# Tuning a minibinder against a ribosomal-protein-alanine N-acetyltransferase

The starting design is a 94-residue minibinder with four helices and three strands, modelled against the N-terminal helix and neighbouring surface of ribosomal-protein-alanine N-acetyltransferase from Ligilactobacillus equi.

Target sequence: MMMIATFKEFKQKIIRNIFQNQNQLQFASRRLTWAGHEYLLCRAVIPDIAEMLEIQRQVYGGQVPWNEEVFRKELSQKKAHLYLVVRYHDELVAFAGIDLERNPKQAHITNIAVLPQYQGRKIGTMLMELLLTQAQDAGCHLVSLEVATKNQVAQQLYRTLGFRVVKVQTNYYLPEGEDAYLMEKELRRRGTN

Starting binder: MESKKELLERIENGDEVYIQLYKRTEKGKLLPILDPLSPEDIEIIIEILEEVEKLELEPEEKVEKFKRLVAERLGGVDYVDLFIVTEEEKKKKN

Structure prediction before any mutation:
Amino acid sequence: MMMIATFKEFKQKIIRNIFQNQNQLQFASRRLTWAGHEYLLCRAVIPDIAEMLEIQRQVYGGQVPWNEEVFRKELSQKKAHLYLVVRYHDELVAFAGIDLERNPKQAHITNIAVLPQYQGRKIGTMLMELLLTQAQDAGCHLVSLEVATKNQVAQQLYRTLGFRVVKVQTNYYLPEGEDAYLMEKELRRRGTN
Amino acid sequence: MESKKELLERIENGDEVYIQLYKRTEKGKLLPILDPLSPEDIEIIIEILEEVEKLELEPEEKVEKFKRLVAERLGGVDYVDLFIVTEEEKKKKN
Repeated sequence: MMMIATFKEFKQKIIRNIFQNQNQLQFASRRLTWAGHEYLLCRAVIPDIAEMLEIQRQVYGGQVPWNEEVFRKELSQKKAHLYLVVRYHDELVAFAGIDLERNPKQAHITNIAVLPQYQGRKIGTMLMELLLTQAQDAGCHLVSLEVATKNQVAQQLYRTLGFRVVKVQTNYYLPEGEDAYLMEKELRRRGTN
Repeated sequence: MESKKELLERIENGDEVYIQLYKRTEKGKLLPILDPLSPEDIEIIIEILEEVEKLELEPEEKVEKFKRLVAERLGGVDYVDLFIVTEEEKKKKN
């Protein structure tokens, strides 16, 4: 009895999953030449999580700010979140995410990470510009992010992209208690009728 | 994932299940299929679910049969896998 009900519930959940995927934010996969290299840009999917976790470990010195379950929820259940992955010669080398639902007209970049051996190719800049375009197209007026106060390289990149520091968040990064800057960029819309 | 029995137990306890389709490259590597399913493919998957539900098989065997039939009947699909997501809300650490 329970076994028959279990497959019926499996069927219902598969159908729900299929229709939920139709309502997620879409990003058409594309090849892009950037700074002399060709990359494949795709929307992230659940099988990418293992490689995304590895990128996190390498970027954050062994720390994993987000675990597998957080990524699973972000990729499958958060309809106004968009995650992009970058592949180079079939290797997943970078990812970034944006939350377009923080407020109706505000977006938040949730993370951005590039494998250390691929840093210096401006992949982070490419991802930021793509995410800012997504926020612009969604009608957002503001984009925000957090960055460690000690990460001057990332801060300079964000300043070049038009972000400015608006707040210091003390003890933002646990367990070390490192401070973060909250940085924001205003997105202007020209008057349209 | 652990076993098919564990998958069914997690579904029964309220966890969600997500399907991922794969294609095999010329080098033999499985890559996830990223594009949304077509209406035709969705219809095929639903028909397979209904067909498999009627079989006299154990639930775990039904799940495996479903995965095989999806790979057989959808064009360009070489492998199917399933992922579980817990329904309980976890608070994000800031």

The binder's first three helices gather around target Phe7, Phe10, Ile14 and Ile18, while its strands reach over to target Val45, Ile46 and Pro47. All structures and binding effects here come from a prediction model, so treat them as plausible guesses rather than measurements.

Each mutant is compared with the incumbent, the best design so far. Residues belong to the binder unless marked as the target's.

## 1. L8F, K62R and L82Q

Leu8 in the first helix touches target Thr6, Lys62 in the third helix lies against target Phe7, and Leu82 in the third strand meets target Phe10.

Together the mutations are predicted to be harmless but no improvement, so the starting design stays. In a shifted pose, Phe8 covers target Ala5 and Thr6, Arg62 keeps target Phe7, and Gln82 only grazes target Lys78. The gains and losses may cancel.

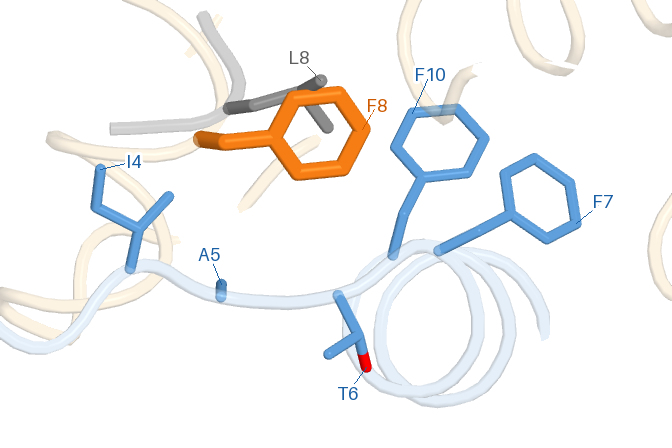
L8F near target Ala5 and Thr6, with the old binder overlaid on the new pose, the old side chain gray, the new one orange and target residues blue. Throughout, dashed lines are the polar contacts of just the one model drawn; the description keeps to bonds found in a majority of the models.

## 2. Q20R, L49F and F66I

Gln20 in the first strand contacts target Val45 and Pro47. Leu49 in the second helix nestles among target Phe10, Lys11, Ile14 and Ile15, and Phe66 in the third helix also touches target Phe10.

This mutant comes out about level in the prediction and is not kept. It docks differently: Phe49 and Ile66 have no consistent partner, while Arg20 hydrogen-bonds to the backbone of target Phe27 and sits near the like-charged target Arg43. The tie therefore says little about whether the original interface tolerates these mutations.

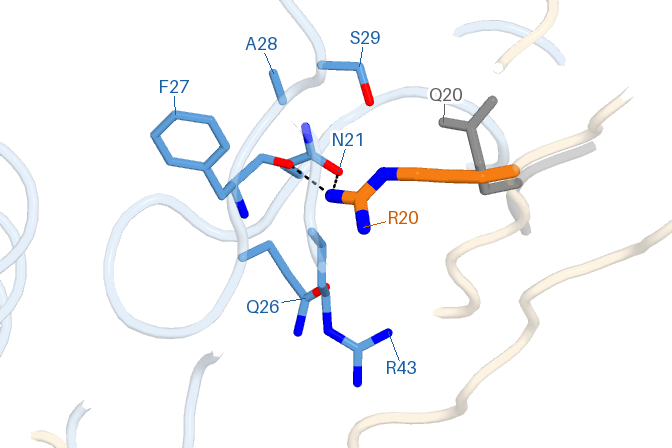
Q20R near target Phe27 and Arg43, with the old binder overlaid on the new pose.

## 3. Y18A, P32K and L37S

Tyr18 in the first strand rests on target Asn17, Ile46 and Ser76, and Pro32 in the second strand on target Val45 and Pro47. The loop residue Leu37 touches target Ile18, and its backbone hydrogen-bonds to target Gln22.

The combination is predicted to bind worse and is dropped. The model cannot place it reliably, so there are no new contacts to interpret. Lost nonpolar packing is a plausible cause, but no single mutation can be blamed.

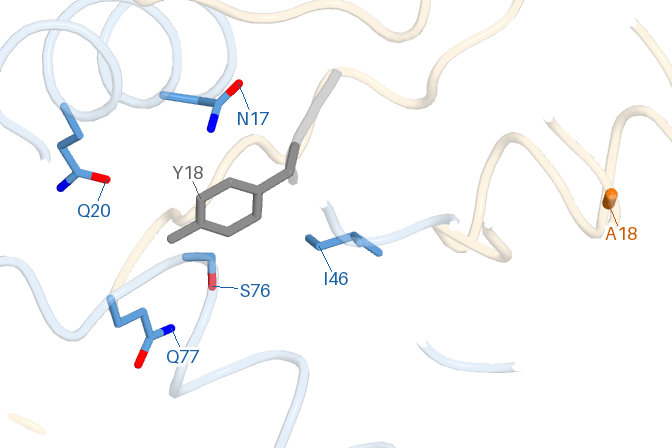
Y18A near target Asn17, Ile46 and Ser76, with the mutant overlaid on the earlier pose.

## 4. D41E

Asp41, in the second helix, has no lasting contact with the target.

Predicted binding is essentially unchanged, and the incumbent stays. Glu41 finds no partner either, as seems reasonable for a slightly longer side chain of the same charge outside the interface.

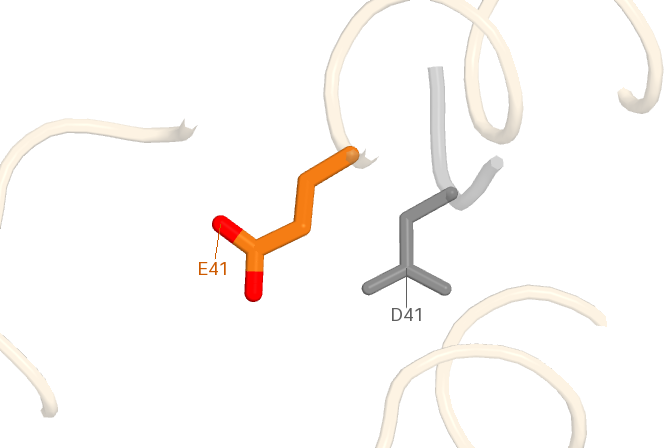
D41E, with no target residue close enough to draw.

## 5. I84Y

Ile84, in the third strand, hydrogen-bonds through its backbone to target Arg72.

Tyrosine here is expected to help, and this mutant becomes the incumbent. Tyr84 itself makes no stable target contact, so direct packing does not explain the gain. The pose shifts, bringing Tyr18 to target Leu25, Tyr22 to target Val45 and the Ile19 backbone to target Gln22. The benefit may come from this reseating.

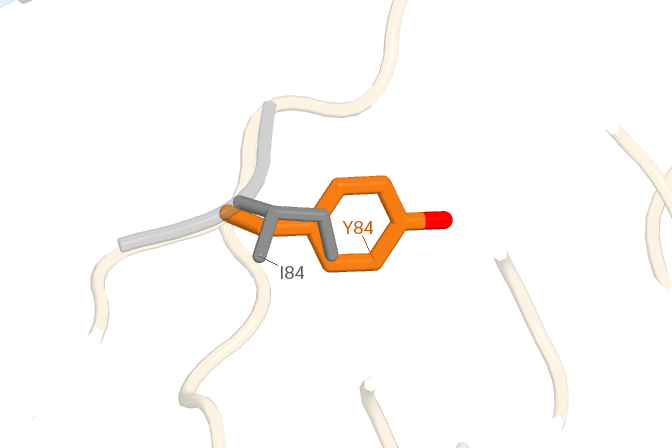
I84Y, with the old binder overlaid on the new pose and no target residue close enough to draw.

## 6. P59L

Pro59, in the third helix, sits against target Met3.

The mutant comes out behind in the prediction, so proline stays. Leu59 reaches target Thr6 and Phe7 as well as Met3, but the binder moves, and Glu16 and Val17 lose hydrogen bonds to target Asn17. Proline often suits the start of a helix, and its rigidity may matter more than the added packing.

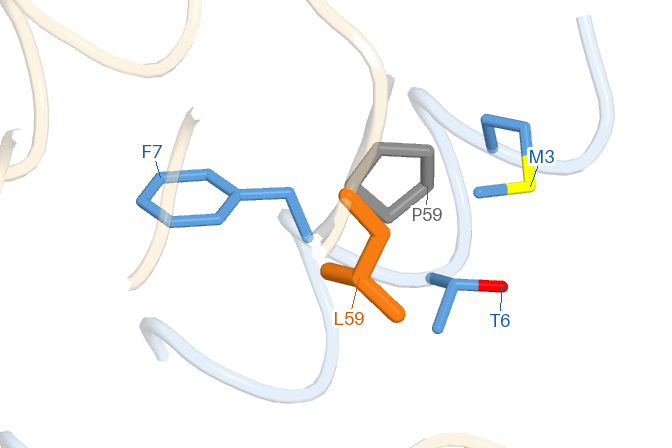
P59L near target Met3, Thr6 and Phe7, with the old binder overlaid on the new pose.

## 7. L82W

In the incumbent, Leu82 touches target Phe10 and makes a backbone hydrogen bond to target Lys78.

This mutant is predicted to bind far better, and L82W is carried forward with I84Y. Trp82 keeps those interactions and also lies against target Lys78. Elsewhere, Asp15 gains a salt bridge to target Lys79, Ile19 meets target Ile14, and Gln20 hydrogen-bonds to target Ser29. The broad indole ring probably spans the space between the phenyl ring and the lysine's hydrocarbon stem better than leucine can. A loose fit for leucine would also agree with the level result of mutant 1, which had glutamine here.

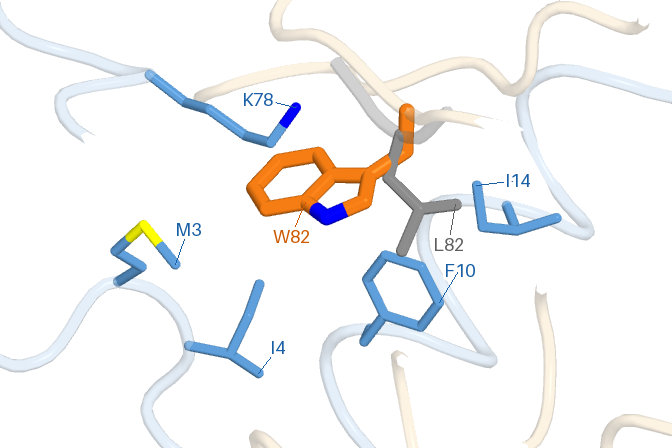
L82W among target Ile4, Phe10, Ile14 and Lys78.

## 8. E12K

Glu12, in the first helix, only brushes target Glu9.

Reversing the charge is expected to hurt, and the mutation is discarded. Lys12 does form a salt bridge with target Glu9, and it contacts target Met3, Ile4 and Ala5. However, the pose shifts and both Val17 and Ile19 come off target Ile14. The new ion pair may be poor compensation for that hydrophobic packing.

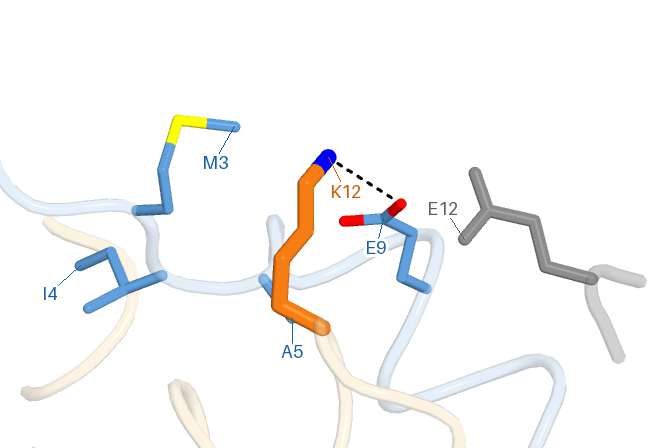
E12K near target Met3, Ile4, Ala5 and Glu9, with the old binder overlaid on the new pose.

## 9. K93L

Lys93, in the last helix, leans on target Phe27.

By the model, the mutant is about as likely to bind as the incumbent, which stays. Leu93 keeps target Phe27 and adds target Asn21, while Ile19 loses target Ile14 and Leu37 loses target Ile18. Either side chain can offer hydrocarbon to the aromatic ring, which may explain the tie.

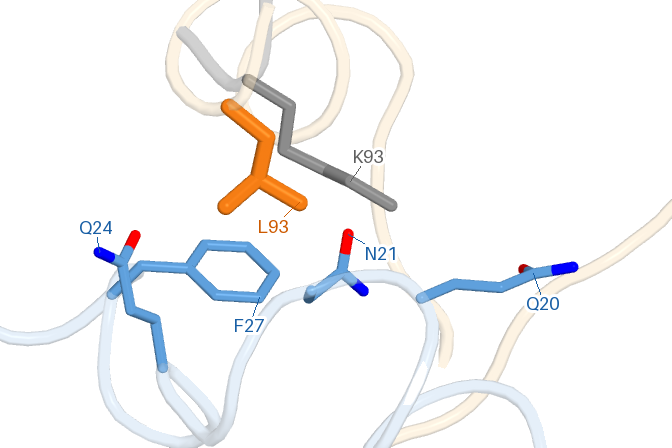
K93L beside target Asn21 and Phe27.

## 10. V17I, Y22F and K93L

In the first strand, Val17 touches target Lys13 and Ile14, and Tyr22 touches target Val45. Lys93 again starts against target Phe27.

The trio comes out ahead in the prediction and joins L82W and I84Y in the new incumbent. Ile17 keeps valine's partners and extends to target Ile4 and Phe10. Phe22 stays on target Val45, Leu93 meets target Asn21 and Phe27, and Thr86 gains a hydrogen bond to target Gln134. Fuller hydrophobic packing by Ile17 is an attractive explanation. Still, only K93L has been tested alone, so the gain could come from either strand mutation or from the combination.

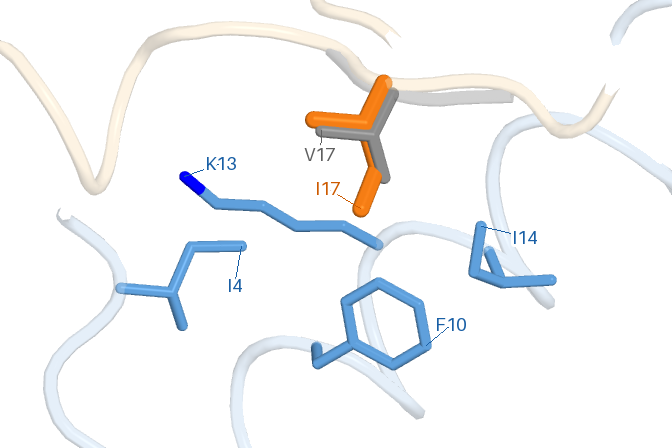
V17I among target Ile4, Phe10, Lys13 and Ile14.

## 11. E87L

Glu87, in the last helix, lies against target Asp137.

Leucine is predicted to be very harmful and is rejected, even though it removes an acid from beside another acid. Leu87 loses touch with the target as the pose shifts. Its neighbours also let go: Glu88 from target Gln134, Glu89 from target Arg43 and Lys91 from target Asp137. Glu87 may help position this helix for those hydrogen bonds and salt bridges.

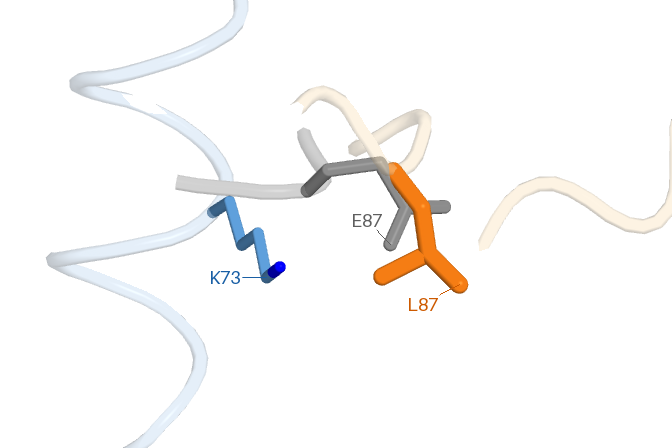
E87L near target Lys73, with the old binder overlaid on the new pose.

## 12. Y18H, E88N and L93G

Tyr18 now rests on target Phe27 and Ala28. In the last helix, Glu88 hydrogen-bonds to target Gln134, and Leu93 touches target Asn21 and Phe27.

The model makes this mutant far less likely to bind, so it is set aside. In a shifted pose, His18 hydrogen-bonds to target Asn17, while Asn88 and Gly93 have no regular partners. Lost packing around target Phe27 could contribute, as could the low helix propensity of asparagine and glycine, but the effects cannot be separated.

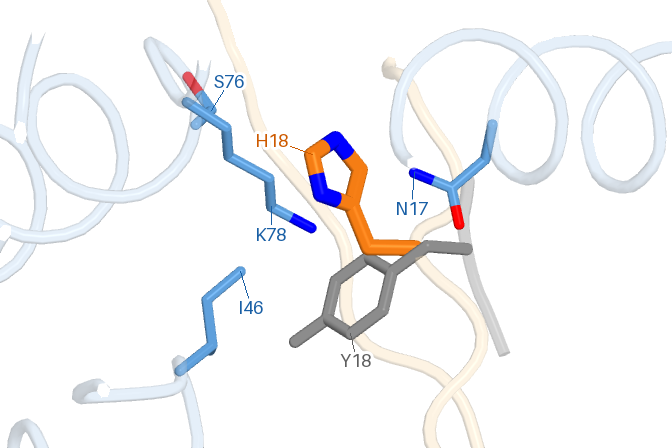
Y18H near target Asn17, Ile46, Ser76 and Lys78, with the old binder overlaid on the new pose.

## 13. E53D

Glu53, in the second helix, touches target Phe7 and forms a salt bridge with target Lys11.

The shorter acid is predicted to be harmless, though it does not displace the incumbent. Asp53 keeps those partners and adds a salt bridge to target Lys8. Either acid seems adequate, perhaps because an extra ion pair gains little when water competes for it.

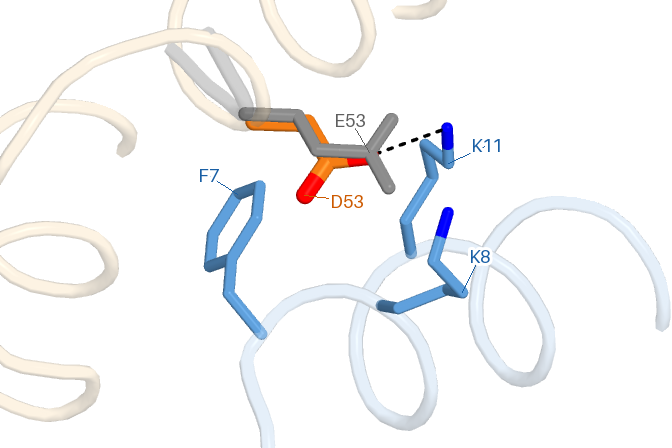
E53D beside target Phe7, Lys8 and Lys11.

## 14. Q20E

Gln20 hydrogen-bonds from the first strand to target Ser29.

With glutamate the design is predicted to bind worse, so glutamine remains. Glu20 bonds to target Ser29, now including its backbone, but the pose shifts. Ile17 and Ile19 leave target Ile14, and Asp15 loses its salt bridge to target Lys79. As with E12K, a local polar gain appears to cost more useful contacts elsewhere.

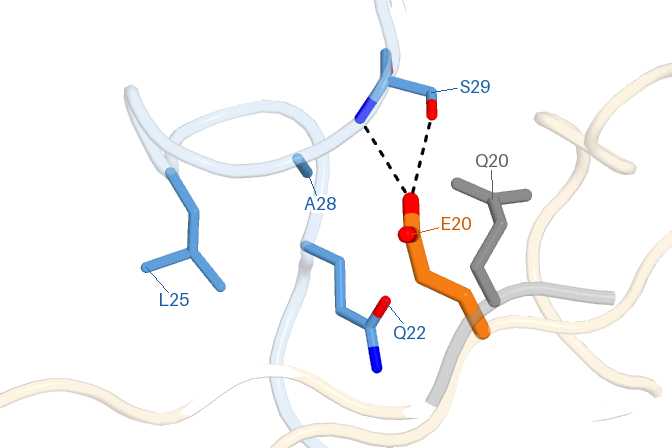
Q20E near target Gln22, Leu25, Ala28 and Ser29.

## 15. E12L, I19Q and F22Y

Glu12 has no persistent target contact in the incumbent. In the first strand, Ile19 sits on target Ile14 and Phe22 on target Val45.

This set is expected to hurt badly and is not kept. No trustworthy binding pose emerges. I19Q is a reasonable suspect, since it puts a polar amide at a hydrophobic contact while F22Y merely restores the starting residue, but none of the mutations is isolated here.

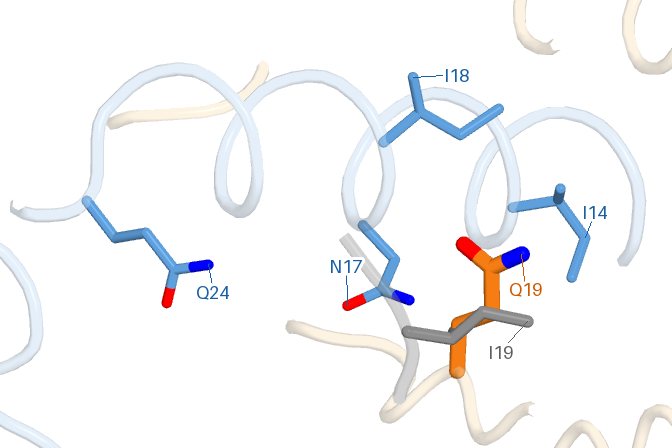
I19Q near target Ile14, Asn17, Ile18 and Gln24.

## 16. L49Y

Leu49 fits among target Phe7, Phe10, Lys11, Ile14 and Ile15.

The mutant falls far behind in the prediction, and leucine stays. The binder adopts a different pose in which Tyr49 has no sustained target contact. Phe49 also left this site in mutant 2, which suggests that an aromatic ring fits poorly. That mutant may have held level because its other mutations supported an alternative pose.

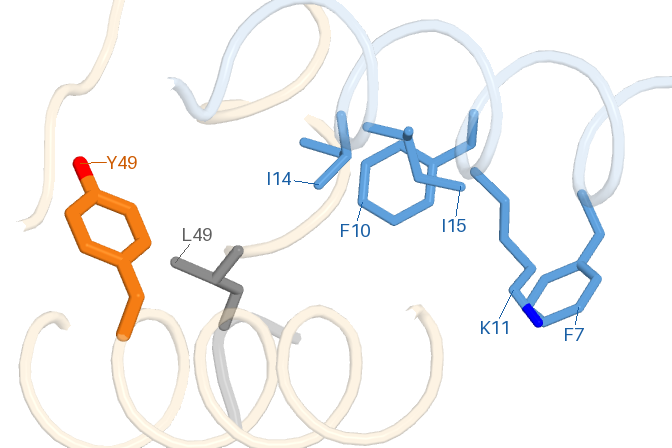
L49Y with target Phe7, Phe10, Lys11, Ile14 and Ile15.

## The best design and what the target wants

The best design is mutant 10, which carries V17I, Y22F, L82W, I84Y and K93L. It is predicted to bind far better than the start, with a confidently modelled interface.

Final binder: MESKKELLERIENGDEIYIQLFKRTEKGKLLPILDPLSPEDIEIIIEILEEVEKLELEPEEKVEKFKRLVAERLGGVDYVDWFYVTEEEKKKLN

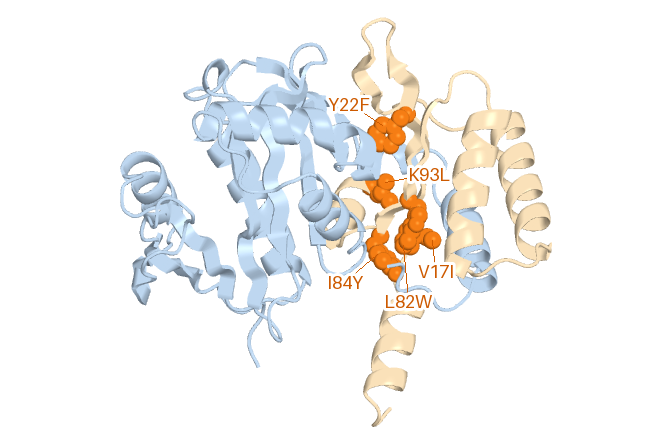
The final complex, with the target pale blue, the binder pale orange and the side chains that differ from the start as orange spheres.

The predictions favor a snug hydrophobic wrap around the target's N-terminal helix, especially target Phe7, Phe10 and Ile14. The binder supplies aliphatic side chains at 17, 19, 49 and 63, alongside Phe66. The clearest single gain is tryptophan at 82, spanning target Phe10 and Lys78. Tyrosine is favored at 84, where it ends up against target Lys78 and Lys79. Beyond this core, Tyr18 and Leu93 cover target Phe27, and Phe22 meets target Val45.

Around the edge, the favored design stays polar: Asp15 pairs with target Lys79, a neutral Gln20 with target Ser29, and an acid at 53 with target Lys11. A charged last helix, including Glu87, faces target Arg43, Gln134 and Asp137.

The predictions argue against tyrosine at 49, leucine at 59 or 87, lysine at 12 and glutamate at 20. More generally, they favor preserving the whole interface over adding a local contact, particularly when the binder's first strand loses its hold on target Ile14 in the exchange.